The starting design was a 94-residue helical minibinder modelled against a C_GCAxxG_C_C family protein from the PVC group. All structures here were computed, and each verdict on a variant reflects a prediction about its interface, not an affinity measured in the laboratory.

Target sequence: MPIQKVLTAYTQERLNCAQSVLRGFQDKTGISQEAIDEARAFGGGRAYEGRCGALYAALELIKSSQAKEAMIHTFIQQAGSDKCREIRKIGKLKCIDCVRLAAEELVKLSDTNFIQ

Starting design: GAVFSSSSSSYEALRDFLDMLKSMIEDLELEDKEGKKVLKIIKKFLDNGTMSRSSFRSIKSFMRKNNLAYMLEDYIKYDLKDEEDREFFRELAN

Co-folded model of the target and the binder:
């Protein structure tokens, strides 16, 4: 189950939020270990303009622009923002909840929405 | 000795890092006796801006025991934009 793999990566494999999302969907998408290693740079709000690392990683796995926009909108609606430090300040979701949210929304997408 | 920010950017970076660590301790439910002690040290810093070198070494030891040392390494490597702040964190971590 990709969601469980994401959470295990985050809680037990010492992967950051971005890496955890990529790791949990690695079998489904074929994303390389090198890409997962490089995603270390984008945890902790280091992605584009402070973007949440879990959201960043989810967007990297999505091919469809429409599905990407839906993911961003979901984070704004449920977490209060798409930016890591704002989410943490707002406090509606913990970082682990953002990782789970990314994974839950990704599993809802049909295979044609994923990069591959 | 006491650890105090040498500049406002270094102080804000330390606040930011410790807030991230606090969130991780909570996410991983590492709130045993030592975890609660670390959270208390972090709260004191966030409230009062005070951090002793021994308190920071306690935080570092806790992170190492719980395989979280990568968080500090990553923060220095990726989050800090100038060398002055990196030097501050490296000295603080020693």
């Amino acid at each position: 189950m990709p969601i469980q793999k994401v959470l295990t990566a985050y809680t037990q494999e010492r992967l950051n939020c971005a890496q955890s999302v990529l790791r949990g969907f690695q079998d489904k998408t074929g994303i390389s270990q090198e890409a997962i290693d490089e995603a270390r740079a984008f945890g902790g709000g280091r992605a584009y303009e402070g973007r949440c690392g879990a959201l960043y990683a989810a967007l990297e796995l999505i091919k469809s622009s429409q599905a990407k926009e839906a993911m961003i909108h979901t984070f704004i609606q449920q977490a209060g923002s798409d930016k890591c430090r704002e989410i943490r300040k707002i406090g509606k979701l913990k970082c682990i909840d953002c990782v789970r949210l990314a994974a839950e929304e990704l599993v809802k997408l049909s295979d044609t929405n994923f990069i591959q | 000795g006491a650890v105090f920010s040498s500049s406002s950017s270094s102080y804000e970076a330390l606040r930011d890092f410790l807030d991230m660590l606090k969130s991780m301790i909570e996410d991983l439910e590492l709130e045993d006796k030592e975890g609660k002690k670390v959270l208390k040290i972090i709260k004191k810093f966030l409230d009062n801006g005070t951090m002793s070198r021994s308190s920071f070494r306690s935080i570092k030891s806790f992170m190492r025991k719980n395989n979280l040392a990568y968080m500090l390494e990553d923060y220095i490597k990726y989050d800090l934009k100038d060398e002055e702040d990196r030097e501050f964190f490296r000295e603080l971590a020693n």

The binder presented mainly helices 1 and 4 to an arginine-rich surface. On helix 1, Asp16 formed salt bridges with target Arg85 and Arg88, and Asp19 with Arg88. Further along, Met24, Asp27 and Leu28 covered target Tyr10, Thr11 and Ile96, with Asp27 hydrogen-bonded to Tyr10 and the Ile96 backbone. Binder Asn66, Asn67 and Tyr70 gathered around target Arg14. On helix 4, Asp74 paired with target Arg40 and Asp79 with Arg46 and Arg85, while Tyr78 lay across Arg40, Ala41 and Arg46.

Each variant was made from, and compared with, the best design up to that point, called the baseline. Substitutions always refer to the binder.

## Variant 1: D79S

Asp79, on helix 4, formed salt bridges with target Arg46 and Arg85. Replacing it with serine left predicted binding essentially unchanged, and the baseline was kept. Ser79 hydrogen-bonded to Arg46, and binder Met20 settled against target Gly44. A small polar group apparently could stand in for the charge.

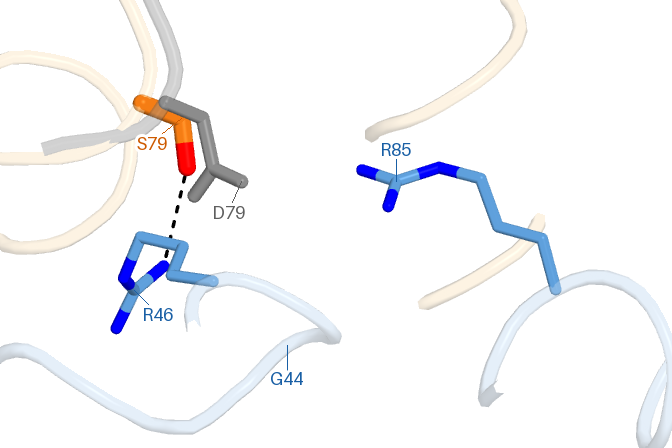
D79S near target Gly44, Arg46 and Arg85, with the old side chain in gray, the new one in orange and target residues in blue. Throughout, dashed lines are the polar contacts of just the one model drawn; some don't hold up in repeat predictions, and the text doesn't count them.

## Variant 2: N67R

Asn67, in the loop before helix 4, rested against target Arg14 and hydrogen-bonded to it through its own backbone. The arginine variant was predicted to bind better and became the baseline. Arg67 stayed against Arg14 and reached the backbone of target Gln12 with a hydrogen bond. Elsewhere, binder Leu28 met Arg14, and Glu73 formed a salt bridge with target Arg40. In this setting, the additions seem to have outweighed the proximity of like charges.

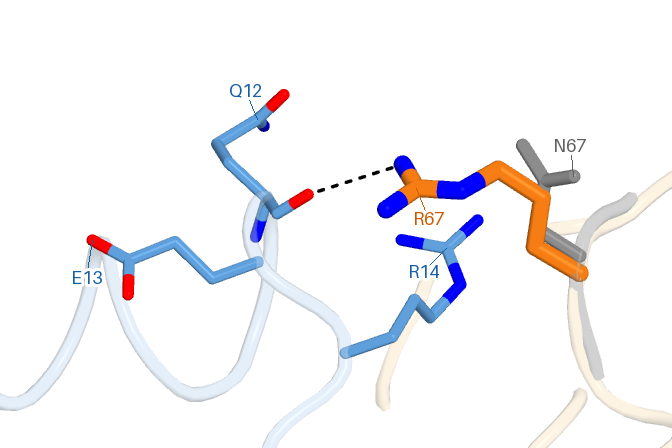
N67R beside target Gln12, Glu13 and Arg14.

## Variant 3: V3L, Y70N, D79S

Val3 lay in a loop without steady target contact. On helix 4, Tyr70 leaned on target Arg14, and Asp79 paired with Arg46 and Arg85. Together the substitutions made no appreciable difference to predicted binding and were not retained. Leu3 remained off the interface, Asn70 only grazed Arg14 and Arg40, and Ser79 hydrogen-bonded to Arg46. The salt bridge from binder Glu73 disappeared. The ring at position 70 appeared dispensable, although compensation among the substitutions could not be excluded.

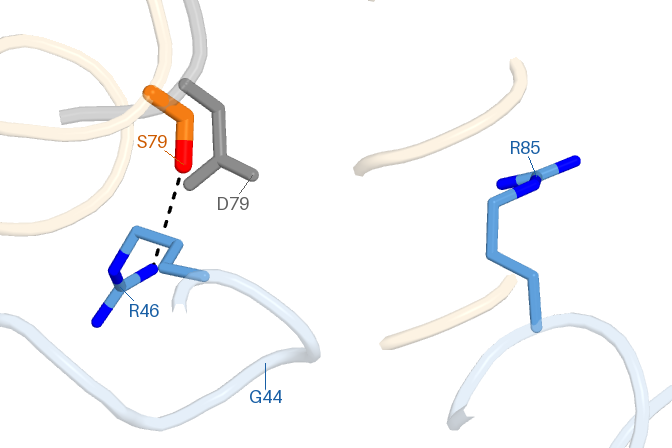
D79S with target Gly44, Arg46 and Arg85.

## Variant 4: S23Q

Ser23, on helix 1, made only glancing contact with target Arg88. With glutamine there, predicted binding was about the same, so the baseline stood. The longer side chain lay against Arg88 and Lys94 but formed no hydrogen bond. Simply touching these flexible, charged side chains probably offered little.

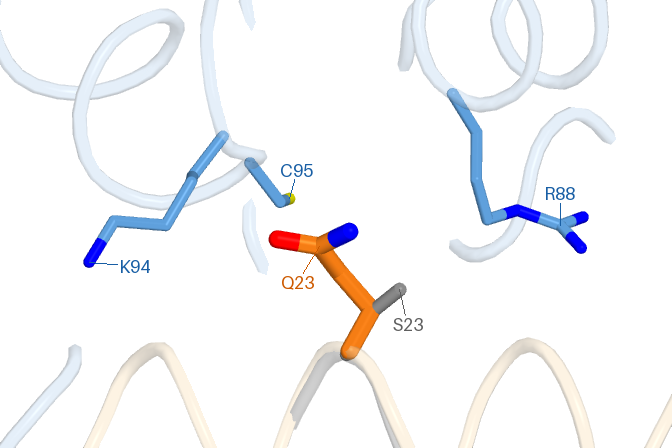
S23Q near target Arg88, Lys94 and Cys95.

## Variant 5: M20K, L30Y, D79E

Met20, on helix 1, brushed target Gly44, Arg85 and Arg88, and the loop residue Leu30 brushed Arg14. Asp79 bridged Arg46 and Arg85. This variant was predicted to bind far worse and was discarded. Glu79 preserved the salt bridges and Tyr30 remained marginal, while binder Leu28 lost contact with Arg14. Lys20 hydrogen-bonded to the Gly44 backbone but brought positive charge close to Arg46 and Arg85. That repulsion was a plausible cause, though the lysine was never tested alone.

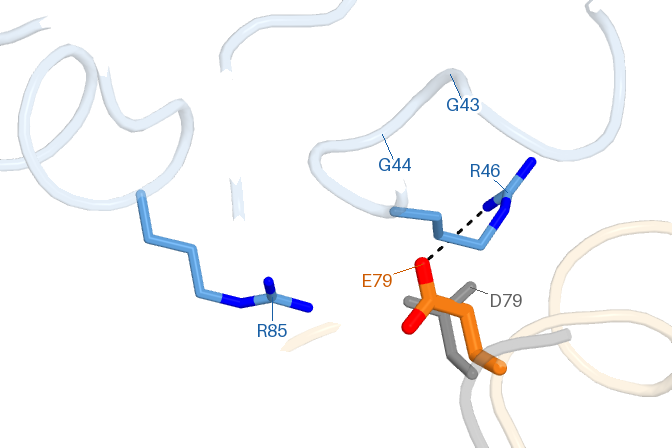
D79E among target Gly43, Gly44, Arg46 and Arg85.

## Variant 6: D79L

Here leucine replaced the aspartate that paired with target Arg46 and Arg85. Predicted binding was sharply reduced, and Asp79 was kept. Leu79 touched Arg46 without any polar bond. Binder Tyr78 lost Arg46 and Glu73 lost its salt bridge, although Met20 and Tyr70 gained contacts. Since serine had been tolerated, lost charge was an unlikely explanation by itself. More probably, a bulky hydrocarbon left the arginines without a polar partner.

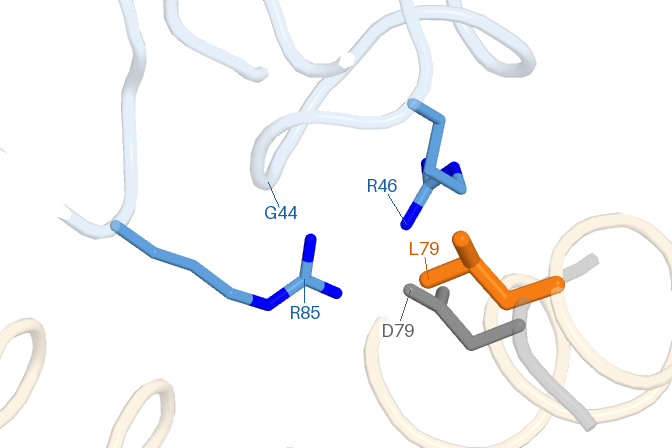
D79L facing target Gly44, Arg46 and Arg85.

## Variant 7: D19W

Asp19, on helix 1, formed a salt bridge with target Arg88. The tryptophan variant was predicted to bind worse and was not carried forward. Trp19 lay against Arg88 and Lys89, but this broader contact apparently did not make up for the lost charge pair.

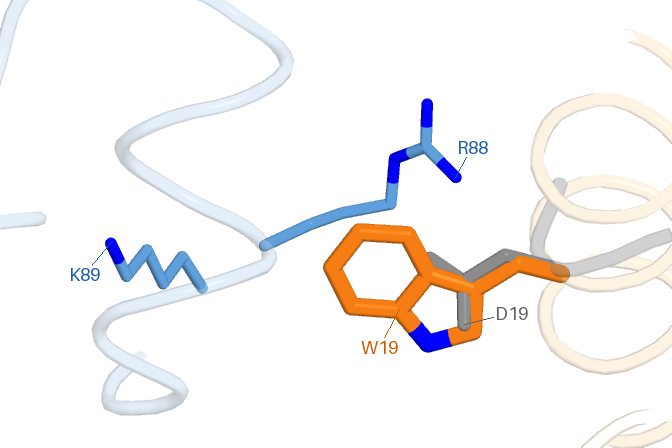
D19W next to target Arg88 and Lys89.

## Variant 8: D19S, Y75A, Y78F

Asp19 paired with target Arg88. On helix 4, Tyr75 skimmed Arg85, and Tyr78 covered Ala41 and Arg46. The combination reduced predicted binding and was set aside. Ser19 hydrogen-bonded to Arg88, Ala75 scarcely reached Arg46, and Phe78 added contact with Arg40. Binder Met20 and Tyr70 also gained contacts, but the salt bridges from Asp16 to Arg88 and from Glu73 to Arg40 were lost. Weaker charge pairing at Arg88 would fit the result with D19W, although no substitution was isolated.

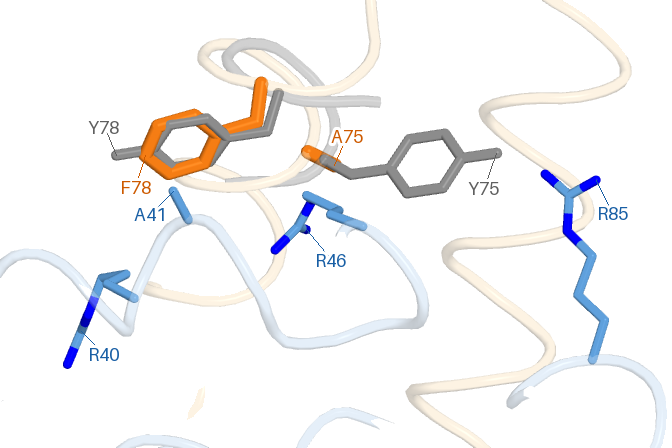
Y78F and Y75A with target Arg40, Ala41, Arg46 and Arg85.

## Variant 9: Y78G

Glycine removed the helix 4 side chain that covered target Ala41 and Arg46. Predicted binding remained about level, and the baseline was unaltered. Gly78 hardly reached Arg46, and binder Asp27 lost its packing against target Tyr10. Despite its size, the Tyr78 ring seemed to contribute little overall.

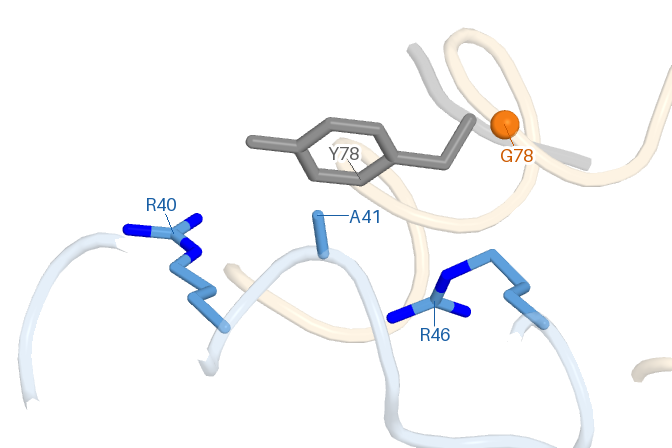
Y78G opposite target Arg40, Ala41 and Arg46.

## Variant 10: L68A

Leu68, at the start of helix 4, had only slight contact with target Arg14. Shortening it to alanine greatly reduced predicted binding, so leucine was retained. Ala68 made no steady target contact, and losses spread across the interface: binder Met24 from Tyr10, Arg67 from Arg14, and Glu73 from Arg40. This suggested that Leu68 supported the binder's own packing and held other residues in position.

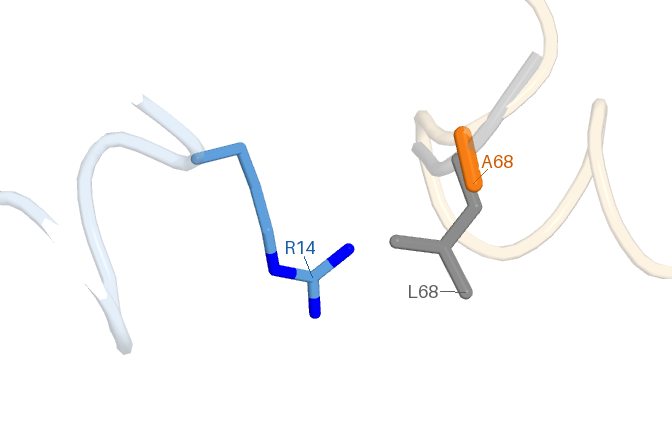
L68A near target Arg14.

## Variant 11: D74N

Asp74, on helix 4, lay against target Arg40 and formed a salt bridge with it. Its neutral counterpart was predicted to bind much worse and was dropped. The complex could no longer be modelled with confidence, so no new contacts could be assigned. Because asparagine is almost the same size as aspartate, the negative charge was probably what mattered.

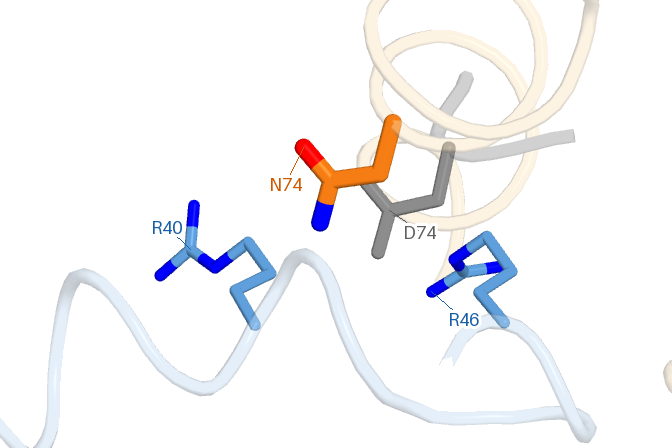
D74N with target Arg40 and Arg46.

## Variant 12: L68W

Tryptophan replaced Leu68, which only skirted target Arg14. Predicted binding was again greatly reduced, and the baseline stood. Trp68 pressed against Arg14, and binder Tyr70 gained contacts with the Arg14 backbone and Arg40. However, Met24 and Asp27 both lost their packing against target Tyr10. Taken with L68A, this implied that position 68 needed a side chain of suitable size to keep helix 1 seated.

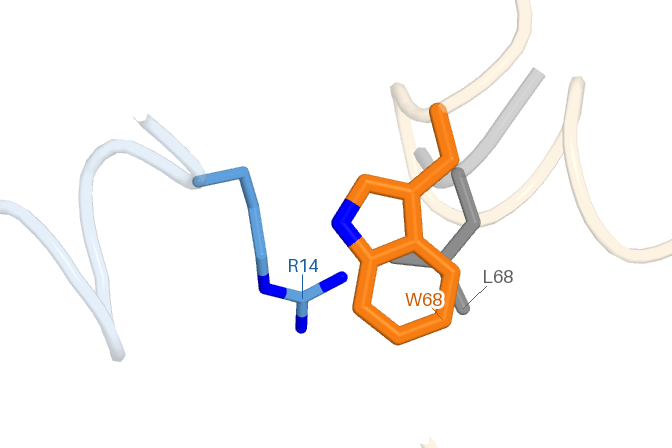
L68W beside target Arg14.

## Variant 13: M24R

Met24, on helix 1, rested on target Tyr10. Arginine improved predicted binding and was adopted into the baseline. Arg24 kept the Tyr10 contact and added hydrogen bonds to the backbones of Tyr10 and Leu15. Binder Tyr70 also hydrogen-bonded to the Arg14 backbone and touched Arg40. Arginine probably suited the site because its long stem could pack like methionine while its tip donated hydrogen bonds to backbone carbonyls.

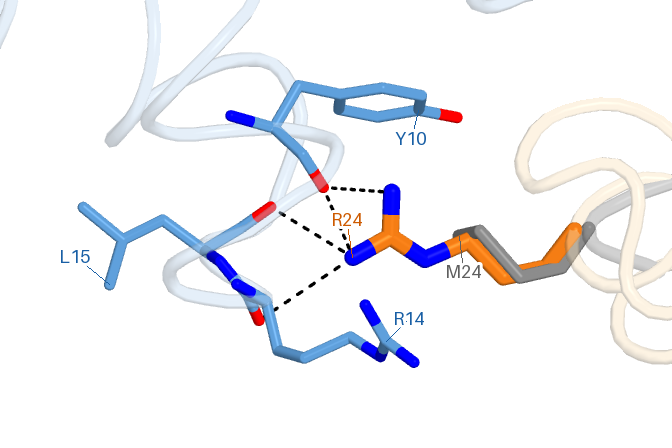
M24R with target Tyr10, Arg14 and Leu15.

## Variant 14: S23Q

Ser23, still at the fringe of target Arg88, was changed to glutamine in the new baseline. No clear change in predicted binding followed, and serine was kept. Gln23 lay against Lys94, and binder Asp16 gained packing against Arg85. As before, extra contact without a new polar bond seemed to add little.

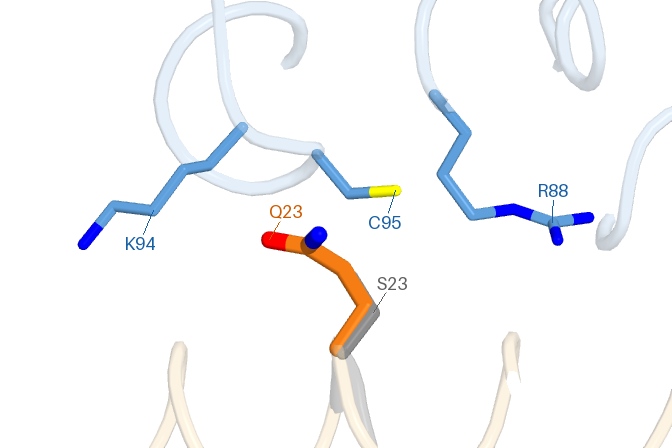
S23Q alongside target Arg88, Lys94 and Cys95.

## Variant 15: E26A, L28F, Y78F

On helix 1, Glu26 grazed target Lys94, and Leu28 sat against Thr11 and Arg14. Tyr78 covered Ala41 and Arg46. The variant was predicted to bind far worse and was not kept. Ala26 and Phe78 made much the same contacts as their predecessors, whereas Phe28 extended to Tyr10. The hydrogen bonds from binder Arg24 and Tyr70 to the target backbone were lost. The larger ring at position 28 may have crowded Arg24, but the other substitutions could have contributed.

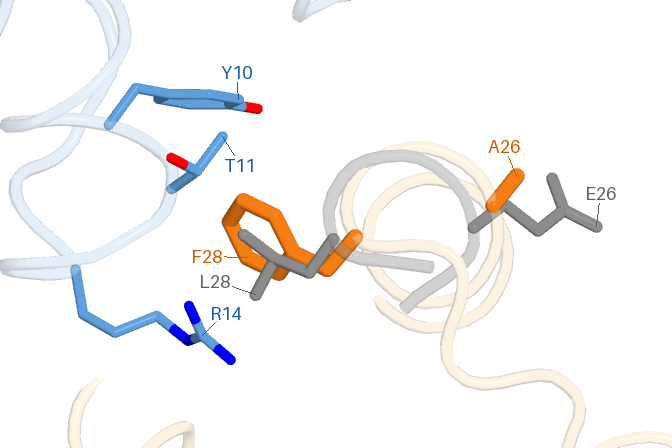
L28F and E26A with target Tyr10, Thr11 and Arg14.

## Variant 16: K37R

Lys37, on helix 2, had no steady contact with the target. Predicted binding was effectively unchanged by arginine, and the baseline was retained. Arg37 also stayed clear of the target, consistent with a conservative exchange outside the interface.

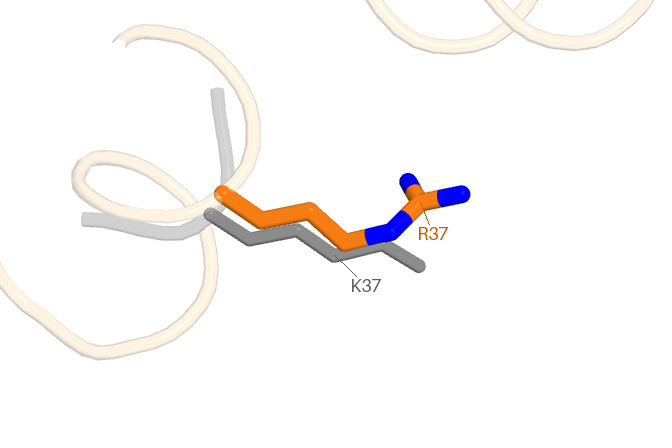
K37R, with no target residue close enough to be drawn.

## Variant 17: L68I, Y78L, D79S

All these positions lay on helix 4. Leu68 brushed target Arg14, Tyr78 covered Ala41 and Arg46, and Asp79 paired with Arg46 and Arg85. The combination was predicted to bind better and became the baseline. Ile68 and Leu78 preserved the earlier contacts, while Ser79 exchanged the salt bridges for a hydrogen bond to Arg46. These contacts did not explain the gain, and no single substitution could be credited. D79S alone had been neutral in the starting design.

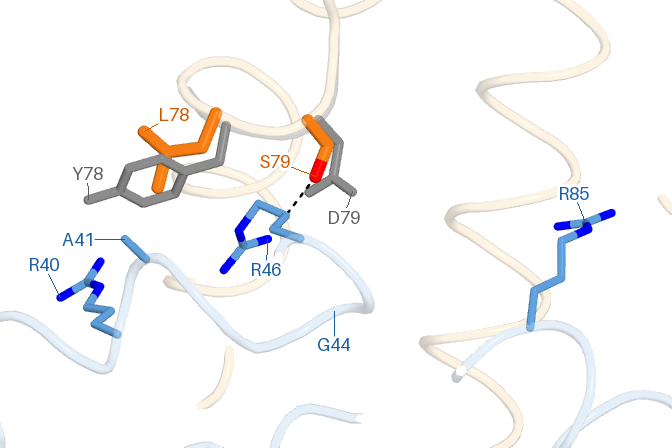
Y78L and D79S near target Arg40, Ala41, Gly44, Arg46 and Arg85.

## Variant 18: R67N

This substitution restored the original loop residue in place of Arg67, which hydrogen-bonded to the target Gln12 backbone and lay against Arg14. Predicted binding was about the same, and arginine remained in the baseline. Asn67 made only faint contact with Arg14. The earlier advantage of arginine therefore seemed to depend on context, perhaps fading once Arg24 and Tyr70 gripped the neighbouring target backbone.

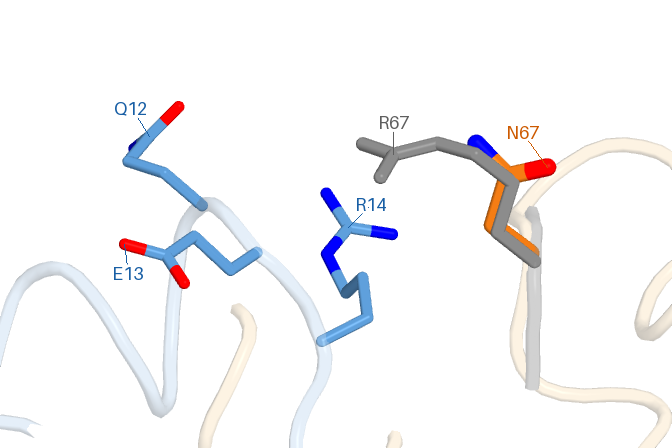
R67N beside target Gln12, Glu13 and Arg14.

## Final design and target preferences

The best design overall was variant 17, carrying M24R, N67R, L68I, Y78L and D79S. It was predicted to bind far better than the starting design, and its interface was modelled with confidence.

Final design: GAVFSSSSSSYEALRDFLDMLKSRIEDLELEDKEGKKVLKIIKKFLDNGTMSRSSFRSIKSFMRKNRIAYMLEDYIKLSLKDEEDREFFRELAN

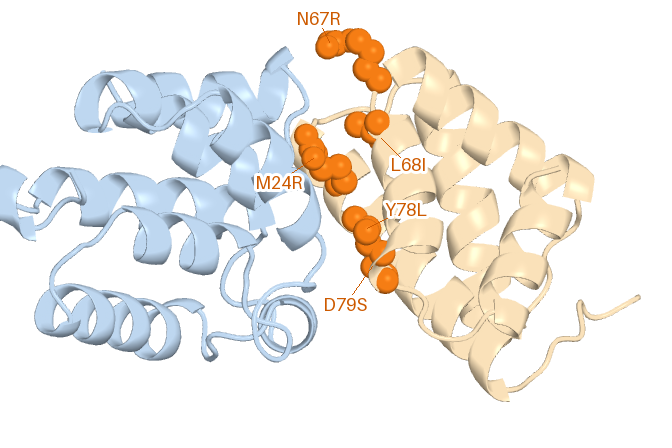
The final complex, with the target in pale blue, the binder in pale orange and side chains that differ from the start as orange spheres.

The predictions favored acidic residues at particular target arginines. Binder Asp74, paired with Arg40 and in the final design also Arg46, had the clearest requirement for charge. Asp19 was preferred opposite Arg88, alongside Asp16, which was never varied. Position 79 accepted aspartate or a small hydrogen-bonding serine.

Around target Tyr10, Arg14 and Leu15, the predictions favored packing combined with hydrogen bonds to the backbone. Arginine at binder position 24 supplied both, flanked by the untested Asp27 and by Leu28, while Arg67 helped only in the earlier context. Position 68 called for a medium-sized aliphatic residue, leucine or isoleucine, despite its slight target contact. Position 78 did not need an aromatic ring, and the changes at 23 and 37 were neutral.

The substitutions to avoid, by these predictions, were asparagine at 74, leucine at 79, tryptophan at 19, and alanine or tryptophan at 68. Lysine at 20, near target Arg46 and Arg85, and phenylalanine at 28, near Arg24 of the binder, were also suspect, though each was seen only in combination.